Q: The target is ribosomal protein S18-alanine N-acetyltransferase from Aeromonadales: MINLKYYTRVLTKEDISYLKDLEQIEFLTQKSPWAAQEIAGCYEDTYKLIALFCKDKVIGFSVIYNTRVTTDLLTIGVLTQYQGQHLGQMLLLDTLKEALNVKAIECFLEVRVSNVVAQNLYKKFGFKQVGIRKEYYSAQNGHAAEDAYTMQLADIASAVEKLS

The starting design is a 90-residue minibinder: MTKLERILNEFYDALSDFSGGDEEVLAEFQVILDKLFNAKNGKEFYDAVVELDELLYEYTKDKDHETEEYGNLYDAMKDIKEYFYATYLR

Here is the predicted structure of the unmutated complex.
């Protein structure tokens, strides 16, 4: 059996020691990164933090906010040196599996209109654009304000089945 | 007008636009909006958010989601969810 060196797991409050690593991943992968305080809030039960590991090193993570029938994908990122290995797809798939574990039916997200790579990944999973939020991303870190597409995956279970 | 009142009014207005002013729909949702407004703590607020999310899903699942009205309604719902995070998790 081939042992995969990449895996995901849900982080809990017992995993708070990864907080600085998660903040660094946000800083390196997002134009509008969350601060450590915001990431720390996602250890509360209304969120799920899904971390992607290479051996003992966290190399990516995602956060979903759950209200039972709906989940919102709030952030997802993989460190640049690990990109191009379908790890973003792996992380997204496992994130949606966790949404199913908490009984979500549909998933929503926002994505920068300029982020074609992420949009194409989301479309592969069956996400469809349902709106535009004007200047949703504030000007920050040398980046101008930017619109977001709002995207919806209406049937998480079908997407997970198809792409598993 | 408080921040919460503004956010809830925006949801009501977006729902009114989406529903074509359907008074029965608006009245049903208003019950939950009142729970959000009167919530005494984070648990009560979150429980009302869950209730709102379920009702919104059931009402909208067979409607056209490729309209400006749907997008505005989703945005208003997202603002309610973000209010919870900003208010009760800090």

Where do they meet?

A: Binder helices 3 and 4 lie across target strands and loops, where Y65, V69 and F108 offer packing surfaces among charged residues such as D72, E110 and R133. Every structure and binding outcome here is a prediction, not a measurement.

Q: With that design as the parent, what about K to I at position 81 plus Y to L at position 85?

A: K81 rests against target Y65 and forms a salt bridge with D72; Y85 contacts target E38 and Y47. Computed binding goes down sharply, and the parent stays. No reliable pose emerges, and this pair cannot show which substitution is responsible.

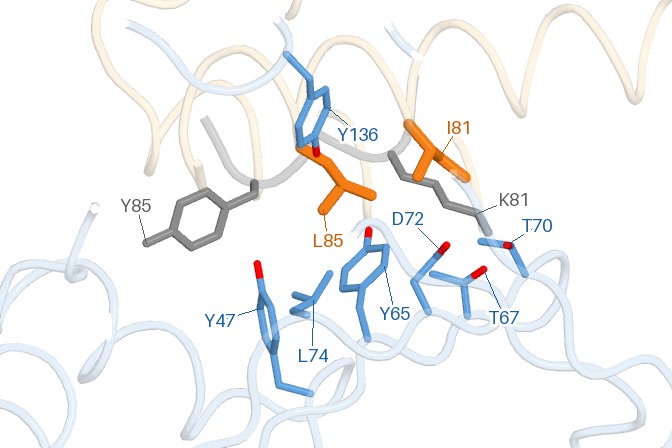
K to I at position 81 and Y to L at position 85 (old gray, new orange), with target Y47, Y65 and D72 in blue. Dashes in these pictures mark polar contacts in a single prediction; the description keeps to bonds found in a majority of the models.

Q: And H to D at position 65?

A: This loop histidine packs and hydrogen-bonds with target Q152. Computed binding is about level, so H65 stays. Aspartate pairs with target K128, perhaps offsetting lost contacts.

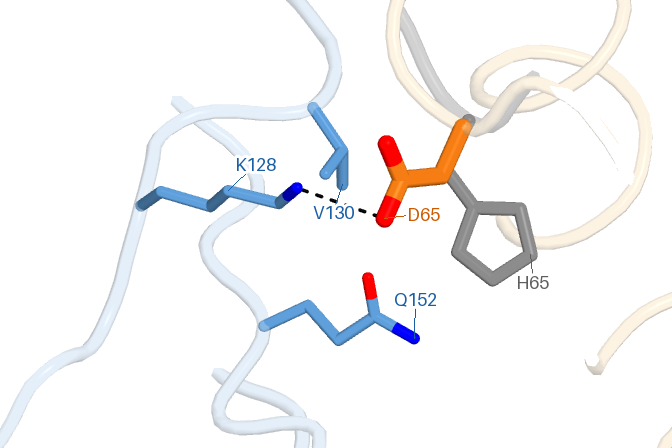
H to D at position 65, near target K128 and Q152.

Q: What does K to M at position 81 do?

A: It replaces the lysine touching target Y65 and D72. The variant is expected to be a much weaker binder and is dropped. Its placement is uncertain. Methionine has similar reach but no charge, suggesting that the salt bridge matters.

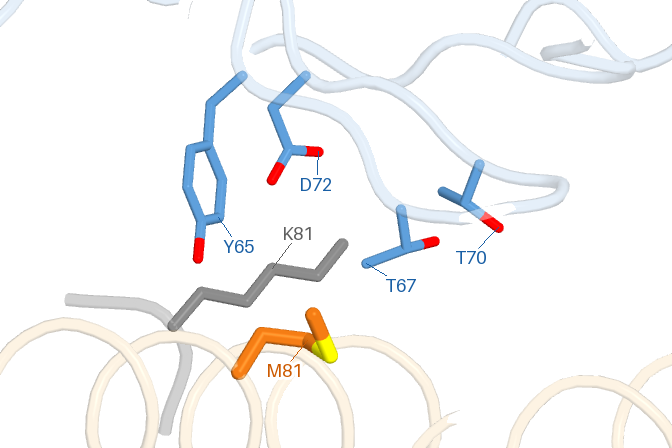
K to M at position 81, beside target Y65 and D72.

Q: How about D to L at position 79?

A: D79 forms a salt bridge with target R133. Computed binding hardly moves, and D79 remains. Leucine only grazes that arginine, but binder E82 now pairs with it, which may compensate.

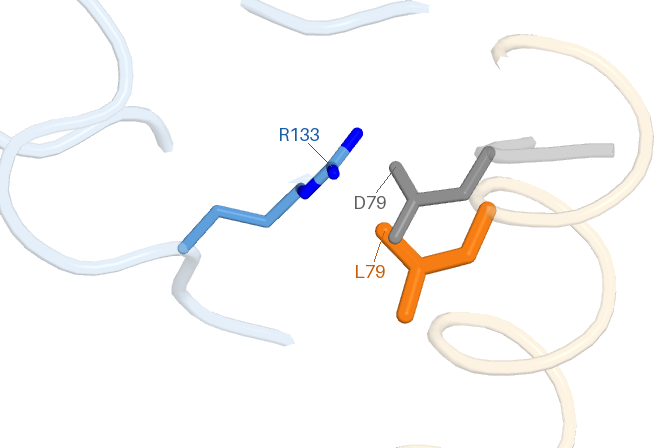
D to L at position 79, with target R133.

Q: What happens with Y to K at position 57?

A: Y57 lies against target V69, I105 and E106. Computed binding goes down steeply, so tyrosine stays. No dependable complex is predicted; lysine probably covers this partly nonpolar patch poorly.

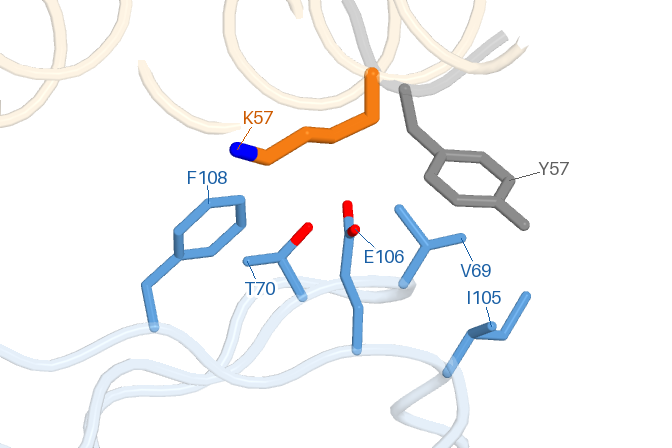
Y to K at position 57, facing target V69, I105 and E106.

Q: And Y to I at position 57?

A: The same contacts with target V69, I105 and E106 are at stake. This variant is also expected to be a far weaker binder and is set aside. It has no trustworthy pose either. Hydrophobicity alone seems insufficient, so the patch may need the ring's breadth and reach.

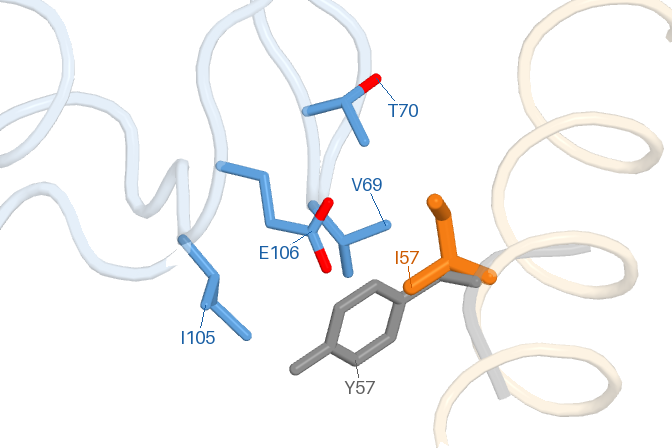
Y to I at position 57, near target V69, I105 and E106.

Q: What about F to H at position 84?

A: F84 leans on target T46 and Y65. Computed binding goes up greatly, making this the new parent. Histidine still packs against target Y65 and adds a hydrogen bond to it, so a polar ring plausibly suits the tyrosine's hydroxyl better. Nearby, binder R90 gains contact with target E38, while binder Y85 loses its hydrogen bond to that residue's backbone and its packing with target Y47.

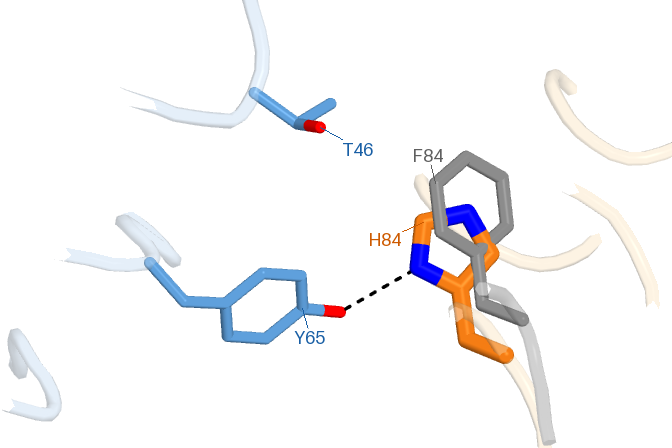
F to H at position 84, beside target T46 and Y65.

Q: How does Y to R at position 74 fare?

A: Y74 touches target F108 and T150 and hydrogen-bonds to E110. The variant is expected to be a stronger binder and becomes the parent. Arginine retains only the contact with target F108, but binder D75, K78 and K81 gain interactions with target T150, E110 and T67, respectively. Positive charge may also suit the nearby target acids D72 and E110, though R74 makes no salt bridge.

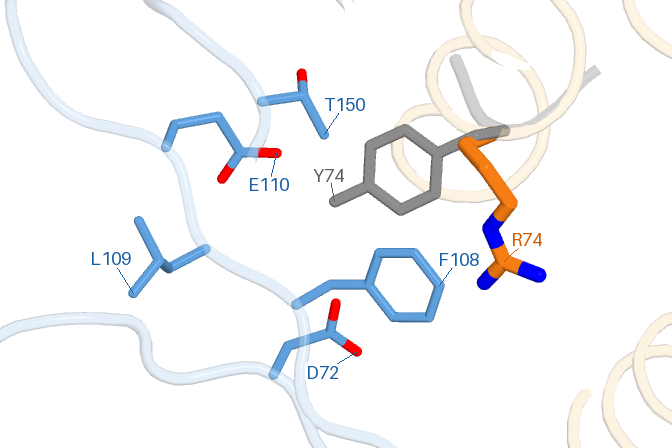
Y to R at position 74, with target D72, F108 and E110.

Q: And R to S at position 90?

A: R90 packs and forms a salt bridge with target E38. Computed binding is essentially unchanged, so arginine remains. Serine merely brushes target Q37, suggesting that this pairing at the binder's tip contributes little.

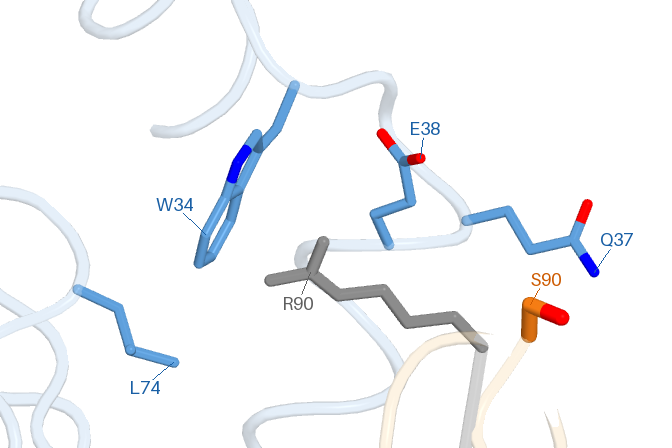
R to S at position 90, near target Q37 and E38.

Q: What about D to I at position 75 with Y to M at position 85?

A: D75 touches target R133 and hydrogen-bonds to T150; Y85 now sits against target Y65 and L74. Computed binding goes up, and both substitutions join the parent. Isoleucine packs along target R133, which gains a salt bridge with binder E82. Methionine reaches target Y47 as well as Y65 and L74. Better nonpolar fit could explain the gain, but neither substitution can be credited alone.

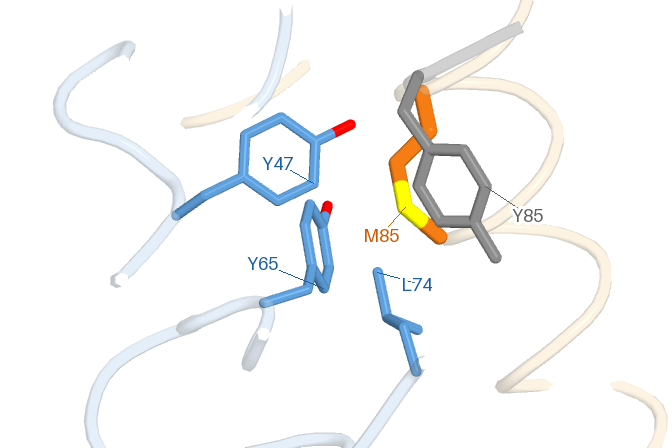
Y to M at position 85, among target Y47, Y65 and L74.

Q: What does M to Q at position 85 do?

A: M85 contacts target Y47, Y65 and L74. The variant is expected to bind about equally well, and methionine stays. Glutamine loses target L74 but hydrogen-bonds to Y47, possibly an even trade.

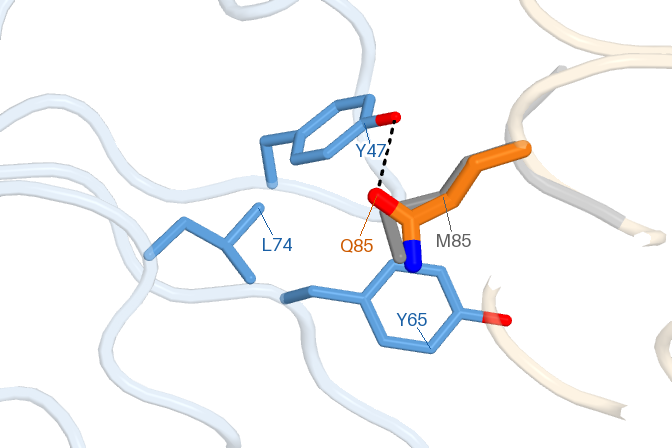
M to Q at position 85, with target Y47, Y65 and L74.

Q: And E to L at position 82?

A: E82 pairs with target R133 and packs and hydrogen-bonds with Y136, but lies near the like charge of target E110. Computed binding holds steady, leaving the parent unchanged. Leucine scarcely reaches either partner, while binder K78 regains packing with target E110. Relief of repulsion may balance the lost bonds.

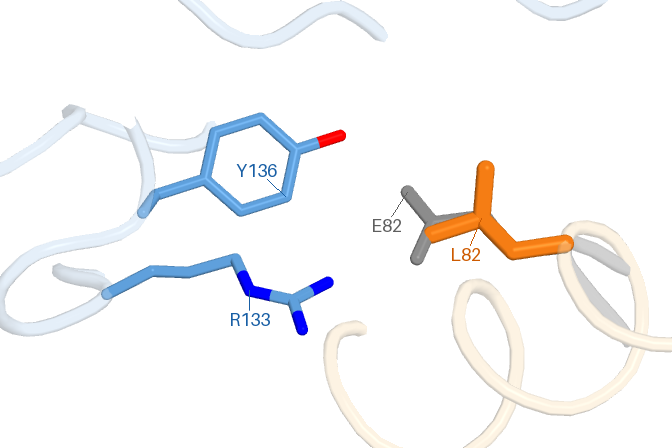
E to L at position 82, beside target R133 and Y136.

Q: How about Y to F at position 46?

A: Binder Y46 rests on target T46 and hydrogen-bonds to the backbone of N66. Computed binding stays about the same, so tyrosine is retained. Phenylalanine packs against target T46 and T67, suggesting that the hydroxyl is dispensable.

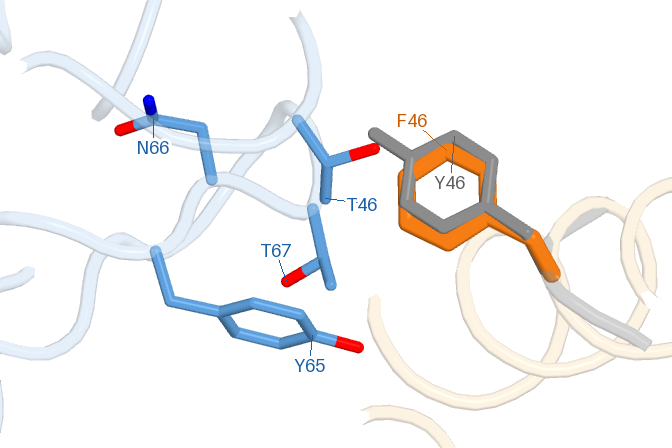
Y to F at position 46, near target T46, N66 and T67.

Q: What happens with I to F at position 75 plus M to I at position 85?

A: I75 touches target R133, and M85 touches target Y47, Y65 and L74. The variant is expected to be a comparable binder and is not carried forward. F75 spreads over target G131, I132 and R133, with a backbone hydrogen bond to the arginine, while I85 keeps only target Y65. Gains and losses may cancel.

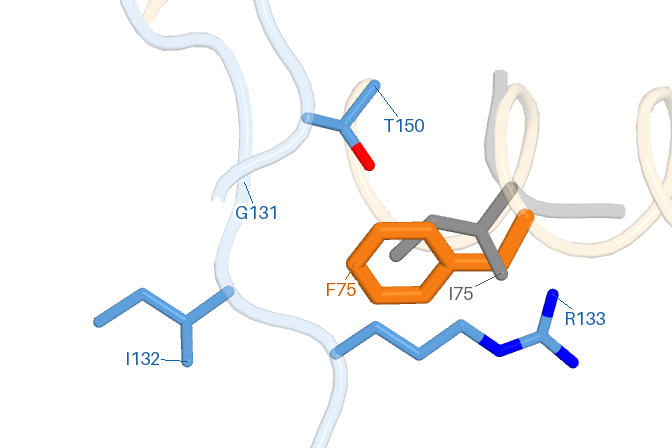
I to F at position 75, along target G131, I132 and R133.

Q: And H to K at position 65 with Y to R at position 70?

A: Binder H65 and Y70 both hydrogen-bond to target Q152, and the tyrosine packs against target V130 and Q152. Computed binding goes down, so the parent stands. Neither new side chain holds a consistent contact, and binder D53 and K81 lose some of theirs. Since aspartate is tolerated at position 65, losing Y70 may matter more, but the pair does not isolate it.

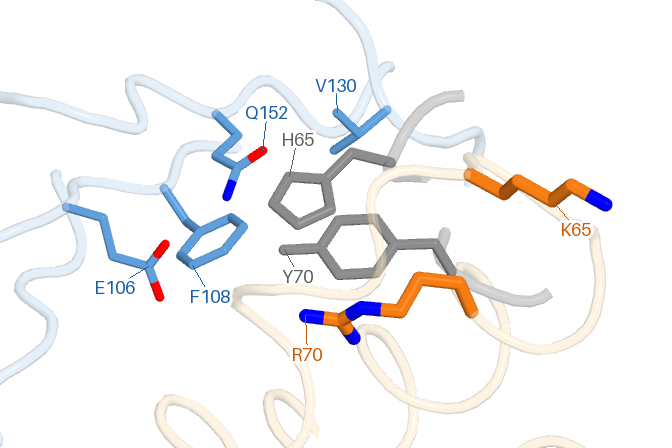
H to K at position 65 and Y to R at position 70, with target V130 and Q152.

Q: Which design comes out best overall?

A: The one carrying H84, R74, I75 and M85, expected to be a much stronger binder than the start: MTKLERILNEFYDALSDFSGGDEEVLAEFQVILDKLFNAKNGKEFYDAVVELDELLYEYTKDKDHETEEYGNLRIAMKDIKEYHMATYLR

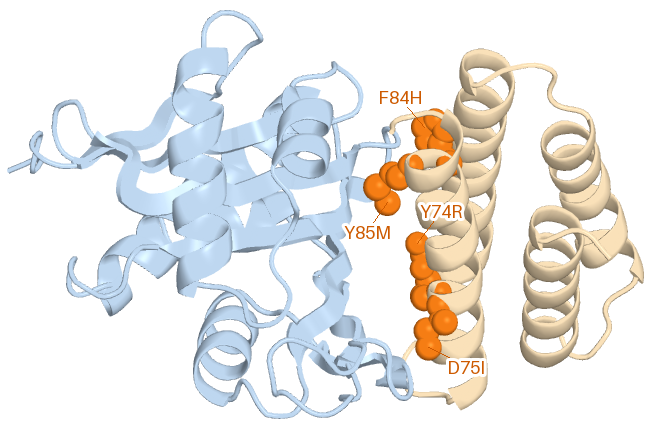
The final complex, with the target pale blue, the binder pale orange and side chains that differ from the start as orange spheres.

Q: What does this target want from a binder?

A: The predictions favor tyrosine at binder position 57 against target V69 and I105, lysine at 81 paired with target D72, and histidine at 84 hydrogen-bonded to target Y65. They also favor arginine at 74 over target F108 and, as a pair, isoleucine at 75 and methionine at 85, where glutamine serves about equally. Binder D53, E54 and K78 supply further polar contacts, though no variant changes them.

Binder positions 46, 65, 79, 82 and 90 each tolerate a substitution that removes a hydrogen bond or salt bridge, so a visible contact need not be essential. The predictions argue against removing the charge at 81, trading the ring at 57 for lysine or isoleucine, and placing lysine at 65 together with arginine at 70.